The target is the sulfur reduction protein DsrE from a Candidatus Bathyarchaeota archaeon.

Target sequence: MVKILIVISKPPSSRVVDGFYITLGIVGEVEVNIILIDDGVYCAIRGQKGLNMPSVEDCIYSLYPEARVYAYKSSLVSRGVEPIEIVEIVKTIDEDEALKLIRSSEVIINI

Starting nanobody, numbered sequentially along the chain: EVQLVESGGGVVQPGGSLRLSCVASRIISVLNSMAWYRQTPGNQRDWLATIRLRDKTAYADSVKGRFTVSRDNAKNTVYLQMNSLRPEDTALYYCRDLMRGYWGQGTLVTVSS

Here is the predicted structure of the unmutated complex.
Amino acid sequence: MVKILIVISKPPSSRVVDGFYITLGIVGEVEVNIILIDDGVYCAIRGQKGLNMPSVEDCIYSLYPEARVYAYKSSLVSRGVEPIEIVEIVKTIDEDEALKLIRSSEVIINI
Amino acid sequence: EVQLVESGGGVVQPGGSLRLSCVASRIISVLNSMAWYRQTPGNQRDWLATIRLRDKTAYADSVKGRFTVSRDNAKNTVYLQMNSLRPEDTALYYCRDLMRGYWGQGTLVTVSS
């Protein structure tokens, strides 16, 4: 099964939500992981829910556990985001873990 | 218009059980990703459980083993079976359609002696 890594480096937006929806359409046919880096870590902040429209948080819970979402620790720390503030099923990963995830992936898509 | 309606809340003793229901409007033709949340005063809504197509489920650690989410597509309804209830389970319980962003109005569960 092809291993796809989706890299999200931009804060929540309709484009990011659309990227998550495309992921929902392919989960189970390919292995998908999502890593949040730089401003993309803001996608992991809990408690923001759209009025009559889905949010990134909703997408994360819809994908769990088949597509795992990872947040880069260094990006969280540099932005002052505390662990209690992030969606509970998002895993915080360090540099070594992020490199292993990148190395194990066959296709990398930047959003 | 109301798209999701929760019911089944009430007062129960510690150790007791309740079954919550979330009835979806017929406008919601497919119950793809549905979730249960709960909220205590002054706090954000906490995720509890999700159910997806083919009845794949996931649970927060705080409720795993005690709560079970299920679905009856013929009734367009999602359930939350809550067993071994504790005083800290006292909260307003909400269902949410994760694909469309709809919330129900909530149903109150009180666990007290």

Every structure and change in binding described here comes from a computational model's assessment of predicted interfaces, and none is measured.

The first mutant makes two substitutions in the binder's CDR3, R96->Q and R100->K. R96 lies against target D58 and forms a salt bridge with it, while R100 only grazes target N52, M53 and P54. When the pair is applied, predicted contact with the target weakens. No reliable bound arrangement emerges. Since lysine keeps the charge at 100, neutralizing the partner of D58 is the more plausible cost.

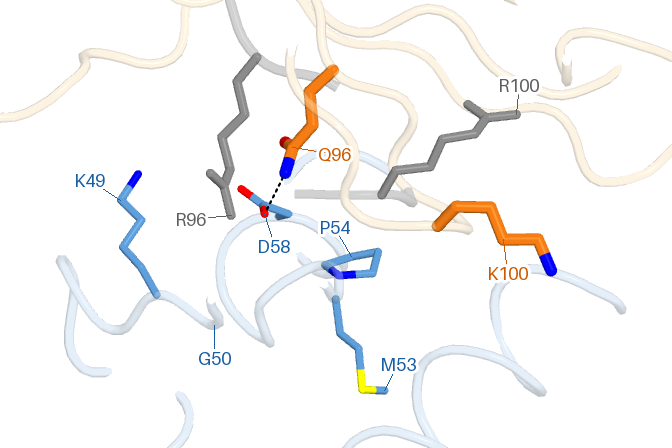
R96->Q and R100->K, with old side chains in gray, new ones in orange, and target K49, G50, M53, P54 and D58 in blue. In every panel, a dashed line is a polar contact in that particular model; a bond that most other predictions lack is treated as absent in the text.

Again from the starting design, K56->S removes a CDR2 salt bridge to target E66. Alongside it, M99->L replaces a CDR3 residue that rests on target Y21 and L24 and hydrogen-bonds to Y21 through its backbone. The prediction flags this mutant as probably looser than the running best. Its placement is uncertain, so the lost charge and the altered packing both remain possible causes.

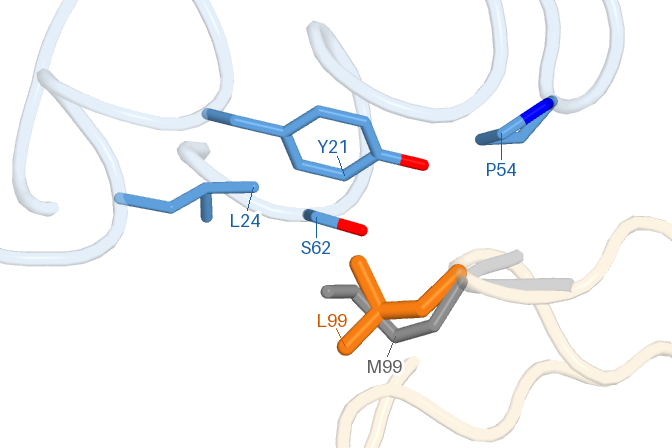
M99->L beside target Y21, L24, P54 and S62.

The next mutant pairs M99->L with T50->L in CDR2. Binder T50 just reaches target Y61, and M99 has its contacts with target Y21 and L24. After these substitutions, the binder is expected to bind more loosely. There is no trustworthy structure to explain why, and although M99->L is shared with the previous mutant, neither tests it alone.

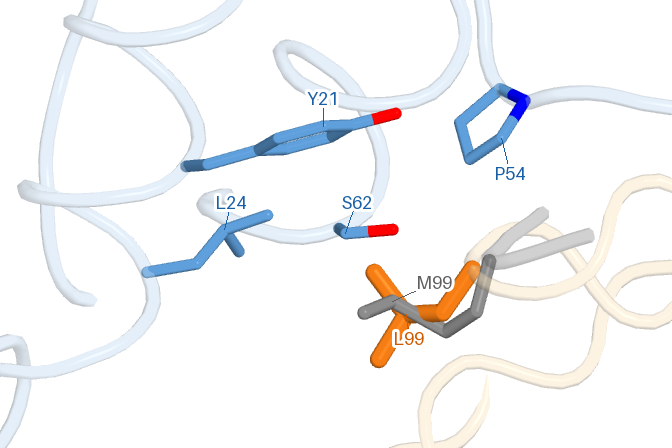
M99->L, with target Y21, L24, P54 and S62 around it.

R52->F and K56->E replace the CDR2 residues that form salt bridges with target E66. Binder R52 also lies against target S62 and hydrogen-bonds to its backbone. With both applied, the modelled interaction weakens. The geometry is unresolved, but exchanging two positive side chains for an aromatic ring and an acid would be expected to suit E66 poorly.

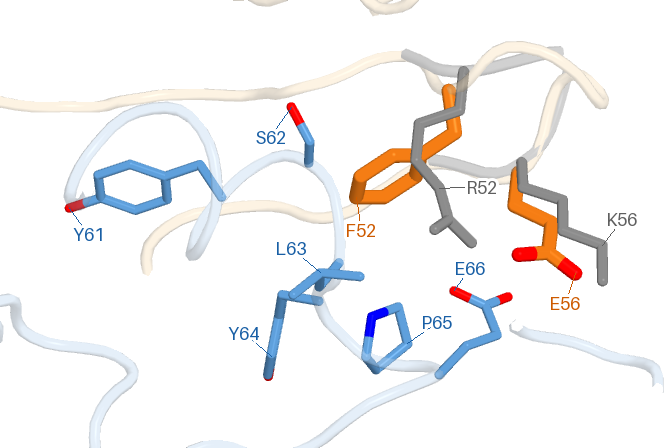
R52->F and K56->E laid onto the earlier design's pose, beside target Y61 through E66.

In CDR3, G101->S comes with Y102->D. Binder G101 skims the target loop at G50, N52, M53 and P54, and Y102 leans on target N52. This pair is flagged as probably looser than the running best in the prediction, which settles on no clear pose. Serine may crowd the loop or restrict the binder's backbone, while aspartate gives up the tyrosine's broad packing surface.

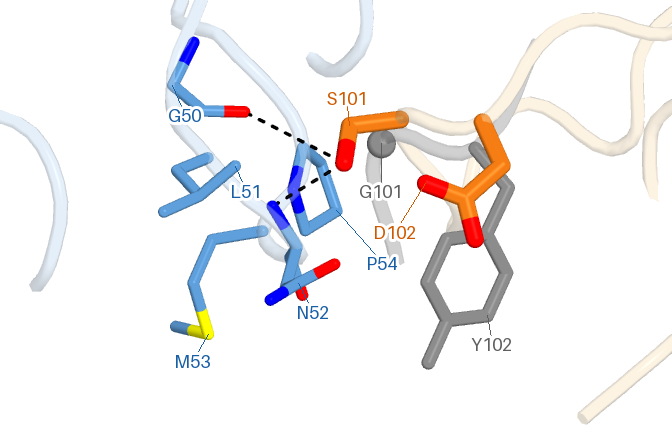
G101->S and Y102->D along the target loop from G50 to P54.

R52->Q removes the arginine that engages target S62 and E66, and L98->V shortens a CDR3 side chain seated against target D58, Y61 and S62. After the two substitutions, the binder is predicted to hold more loosely, so the starting design remains the running best. The new contacts cannot be assigned. Valine may fall short of the target helix, and glutamine cannot replace the salt bridge.

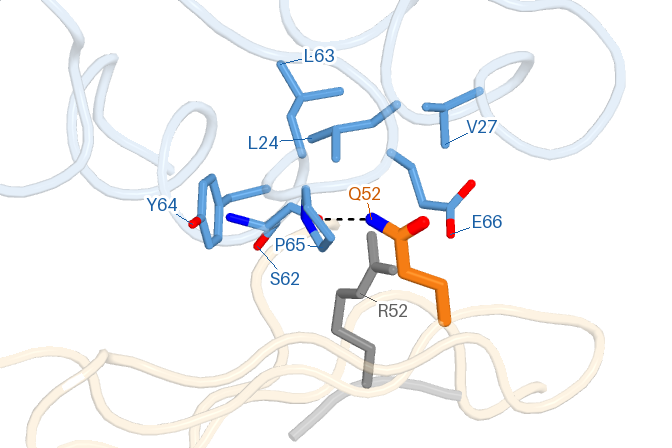
R52->Q near target L24, V27 and S62 through E66.

R52->N is combined with M99->L, changing the arginine at target S62 and E66 and the methionine at target Y21 and L24. When these are applied, contact with the target is predicted to strengthen, and this mutant becomes the running best.

Binder N52 hydrogen-bonds to E66, while L99 only brushes target Y21, L24, P54 and S62. Other binder residues adjust: R54 takes up a salt bridge with E66, K56 trades its own bridge for packing on E66, and S33 settles against S62. Asparagine, shorter than the glutamine and phenylalanine tried earlier, may leave room for this rearrangement, though its contribution cannot be separated from that of M99->L.

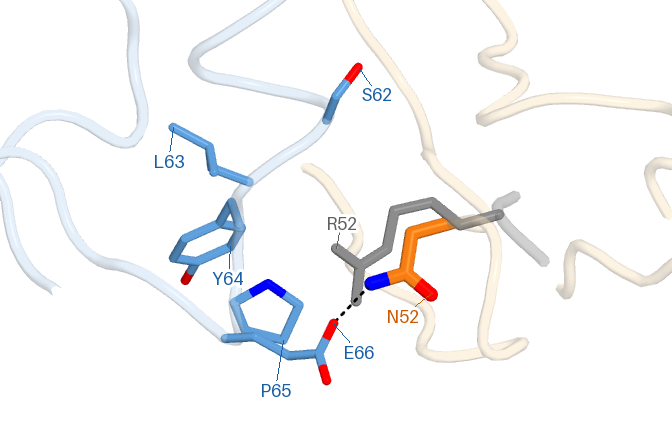
R52->N beside target S62, L63, Y64, P65 and E66.

On this new background, R54->S removes the CDR2 arginine now packed and paired with target E66, and G101->H puts a ring where glycine lightly meets target G50, N52 and M53. The computed verdict is that the pair is probably far looser than the running best. No dependable complex is found. Losing the salt bridge and crowding the target loop are both reasonable explanations.

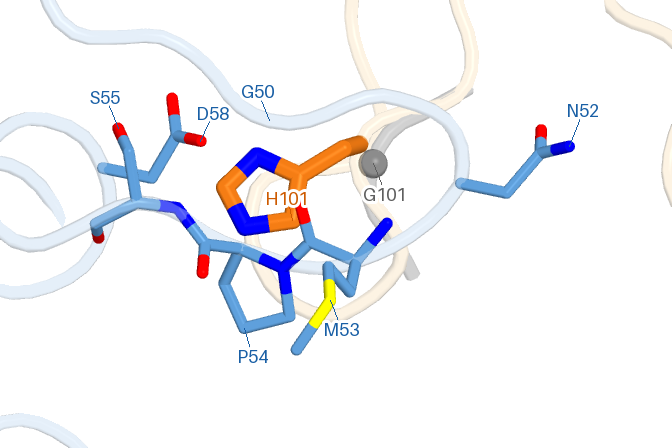
G101->H laid onto the earlier design's pose, near target G50, N52, M53, P54, S55 and D58.

L31->G changes a CDR1 residue with no consistent target contact, and T50->L revisits the threonine at the edge of target Y61. After both, the binder is expected to bind more tightly, and they are carried forward.

Binder L50 packs against target Y61 and Y64, aromatic side chains that plausibly suit leucine better than a small polar residue. The backbone of binder R45 gains a hydrogen bond to target R46, and binder N52 gains one to the backbone of Y64, while binder W103 loses its packing on target K49. An indirect effect of G31 remains possible. T50->L was also part of an earlier losing pair, so its value may depend on its surroundings.

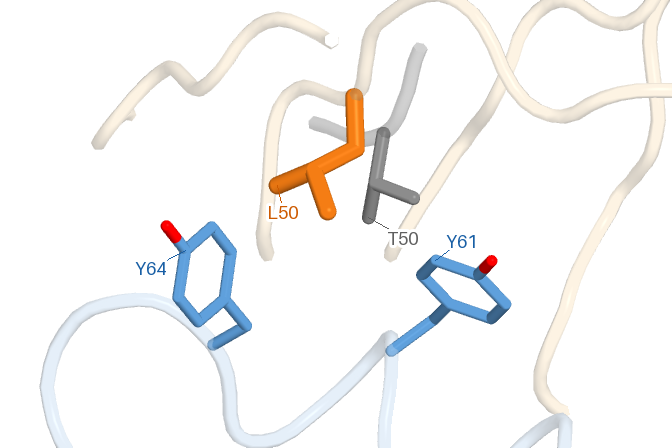
T50->L next to target Y61 and Y64.

R54->K keeps a positive charge where arginine packs and pairs with target E66, while L98->F enlarges the leucine lying on target D58 and Y61. When the two are applied, predicted binding weakens sharply. The binder cannot be placed with confidence. Lysine may not reproduce arginine's flat, multiply hydrogen-bonding tip, and phenylalanine may be too bulky against the helix.

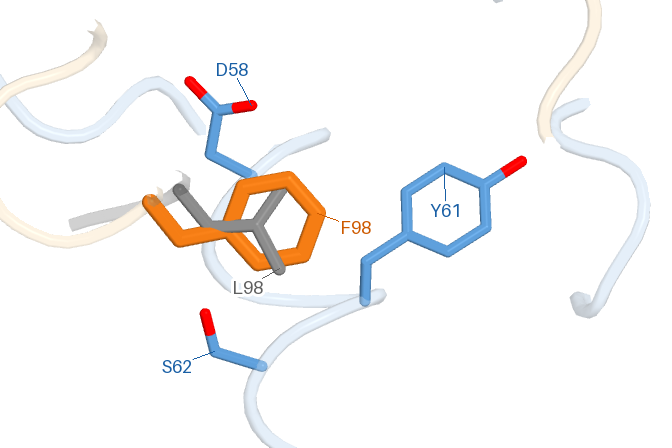
L98->F laid onto the earlier design's pose, against target D58, Y61 and S62.

R96->I and G101->P alter the binder's salt bridge to target D58 and its faint contact with target M53, respectively. The model flags them as probably much looser than the running best, without a reliable structure. Isoleucine offers the aspartate no charge partner, and proline both constrains the backbone and removes its amide hydrogen, so either could unsettle CDR3.

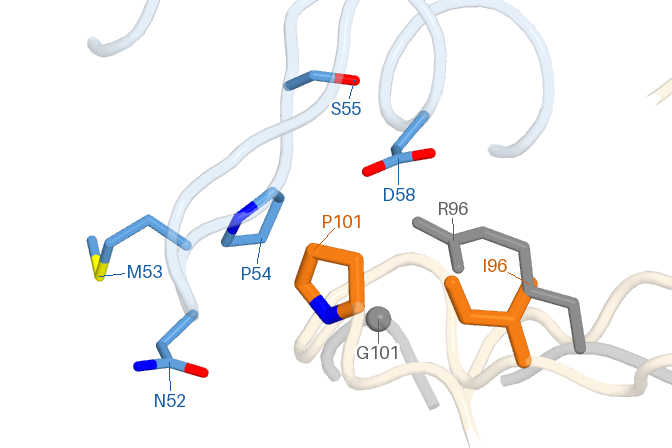
G101->P and R96->I near target N52, M53, P54, S55 and D58.

L50->T reverts the leucine on target Y61 and Y64, and R54->T replaces the arginine paired with target E66. After these substitutions, the binder is predicted to bind far more loosely.

T50 hardly reaches Y61, and T54 keeps only a hydrogen bond to E66. Binder R45 loses its bond to target R46, and K56 comes off E66. In exchange, binder R96 bonds to the backbone of target M53 and Y102 meets target N52. These gains apparently cannot make up for the lost hydrophobic packing and salt bridge.

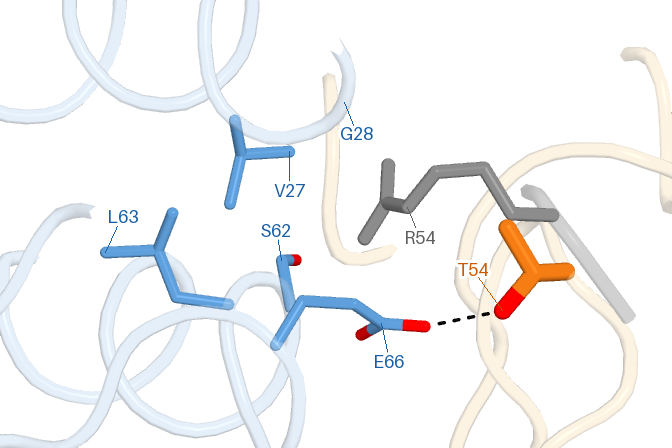
R54->T among target V27, G28, S62, L63 and E66.

A58->Y and L99->F introduce aromatic rings where binder A58, in CDR2, sits against target Y64 and L99 now rests on target P54 and S62. With both in place, contact with the target is expected to weaken greatly. The pose is too uncertain to read, but the smaller residues already touch the target, so the rings may lack room.

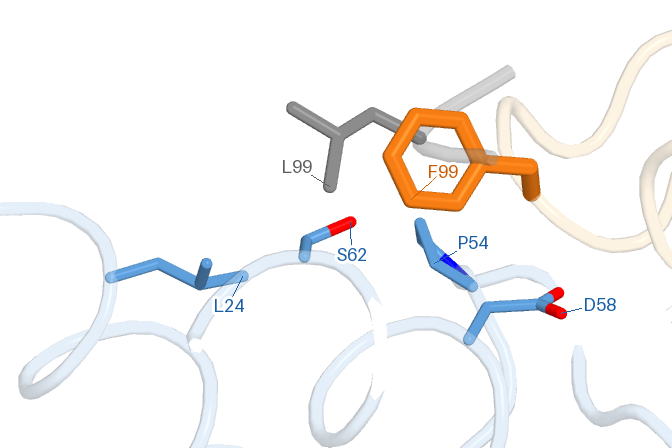
L99->F beside target L24, P54, D58 and S62.

L98->V with L99->F shrinks the leucine on target D58 and Y61 and enlarges its neighbor on target P54 and S62. The prediction marks this combination as probably far looser than the running best and gives no firm contacts. Both smaller and larger replacements at binder 98 have now appeared in losing pairs, which suggests, without isolating it, a close fit for leucine.

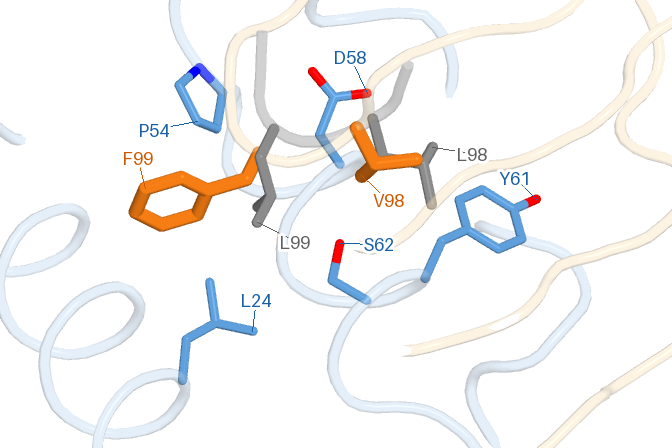
L99->F and L98->V facing target L24, P54, D58, Y61 and S62.

R96->T takes away the salt bridge to target D58, and L99->W puts a still larger ring in place of the leucine on target P54 and S62. After this pair, modelled binding is much looser, with no convincing docked arrangement. The result fits a need for positive charge at binder 96, limited space at 99, or both.

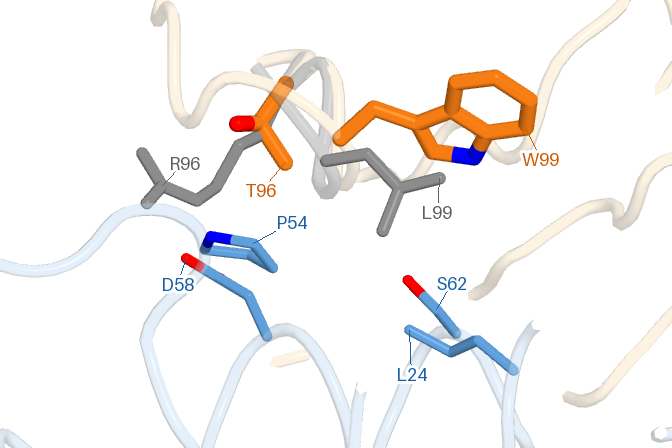
L99->W and R96->T laid onto the earlier design's pose, with target L24, P54, D58 and S62.

R54->E reverses the charge that pairs with target E66, and G101->A adds a methyl group where glycine grazes target M53. When they are applied, the predicted interaction weakens greatly.

Binder E54 sits close to the like charge of E66. A101 does pack on M53, and binder Y37 gains a hydrogen bond to target E57, but the binder loses the contacts of R45 with target R46, L50 with target Y64 and K56 with E66. Repulsion in place of a salt bridge is the likeliest cause, and it may also displace the neighboring CDR2 residues.

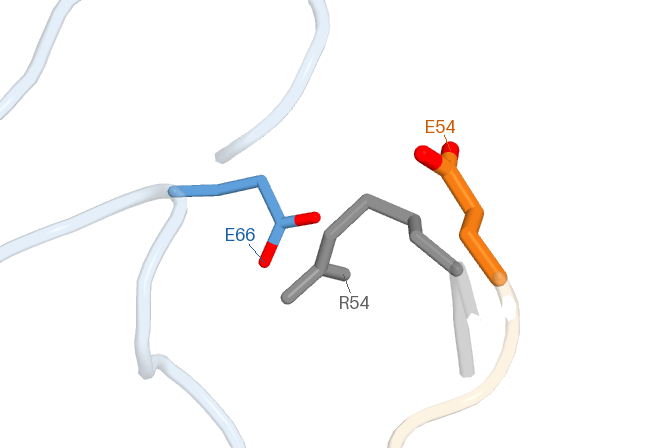
R54->E near target E66, with the old binder laid onto the new pose.

R54->F and R96->I make hydrophobic replacements for the arginines paired with target E66 and D58. This mutant is flagged as probably far looser than the running best, and the model cannot position it reliably. Covering carboxylates with nonpolar side chains would cost them water without supplying a partner, which may explain the drop.

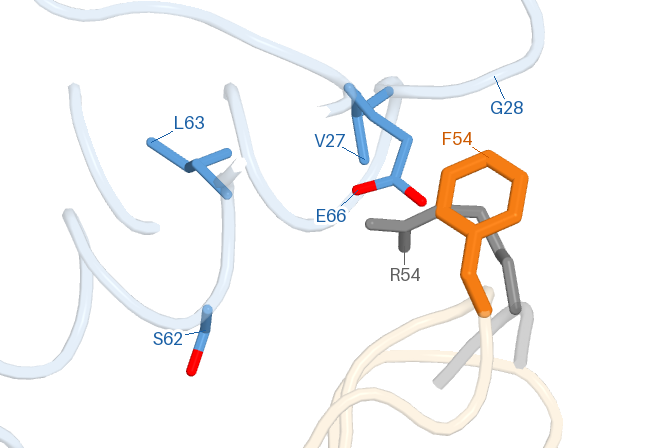
R54->F near target V27, G28, S62, L63 and E66.

R54->G removes the side chain paired with target E66, while G101->D replaces the glycine that skims target M53. After the two changes, the binder is expected to hold far more loosely. No clear structure supports an explanation, though the salt bridge is necessarily gone and the new aspartate may be unwelcome near M53 and the acidic target D58.

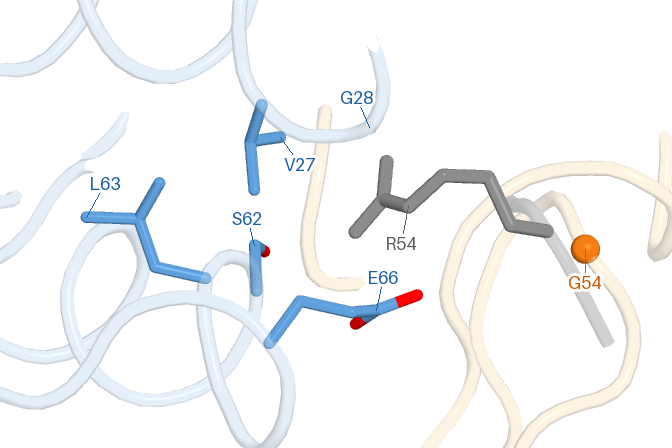
R54->G laid onto the earlier design's pose, near target V27, G28, S62, L63 and E66.

K56->S shortens a lysine lying against target P65 and E66, and R100->Q neutralizes an arginine in marginal contact with target M53. When both are applied, contact with the target is predicted to strengthen greatly, making this the running best.

Binder S56 keeps the packing on P65 and hydrogen-bonds to E66, while Q100 only brushes target M53 and P54. Binder Y37 gains packing on target Q48 and a hydrogen bond to target E57, and R54 reaches target V27, although L50 leaves target Y64. K56->S was in a losing pair when the lysine still formed a salt bridge. With R54 now filling that role, a short hydrogen-bonding residue may fit better, but R100->Q could share the credit.

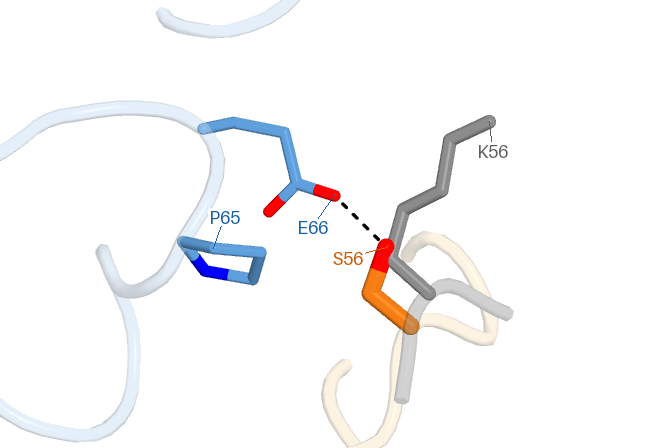
K56->S beside target P65 and E66.

That mutant is the best design overall, with a confidently modelled interface and much tighter predicted binding than the start. It carries L31->G, T50->L, R52->N, K56->S, M99->L and R100->Q.

Final sequence: EVQLVESGGGVVQPGGSLRLSCVASRIISVGNSMAWYRQTPGNQRDWLALINLRDSTAYADSVKGRFTVSRDNAKNTVYLQMNSLRPEDTALYYCRDLLQGYWGQGTLVTVSS

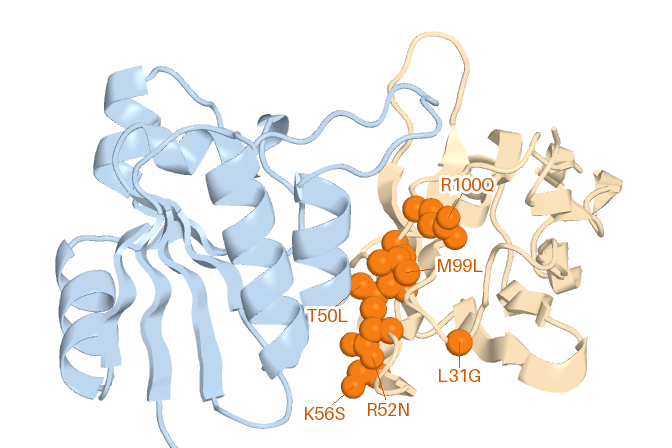
The whole final complex, with the target in pale blue, the binder in pale orange and side chains that differ from the start as orange spheres.

The predictions favor a binder that meets target E66 and D58 with an arginine each. Binder R54 pairs with E66 and bonds to the backbone of target S62 and L63, supported by the short polar residues N52 and S56, which also bond to E66. Binder R96 pairs with D58 and bonds to the backbone of target L51 and M53. Modest hydrophobic side chains suit the surface nearby, with binder L50 and L98 on target Y61 and A58 on target Y64.

Along the target loop, the predictions favor glycine at binder 101, whose backbone bonds to that of target M53, with Y102 resting on target N52. The framework also contributes, although no mutant tests it: binder Y37 meets target Q48 and E57, D46 pairs with target R46, W47 covers target Y61, E88 and I89, and W103 lies along target Q48, G50 and L51.

Because every substitution comes in a pair, preferences at single positions are inferences. Within that limit, the predictions argue against replacing binder R54 or R96, even with lysine at 54, and against placing an acid near target E66, resizing binder L98, putting aromatic rings at 58 or 99, or adding a side chain at 101.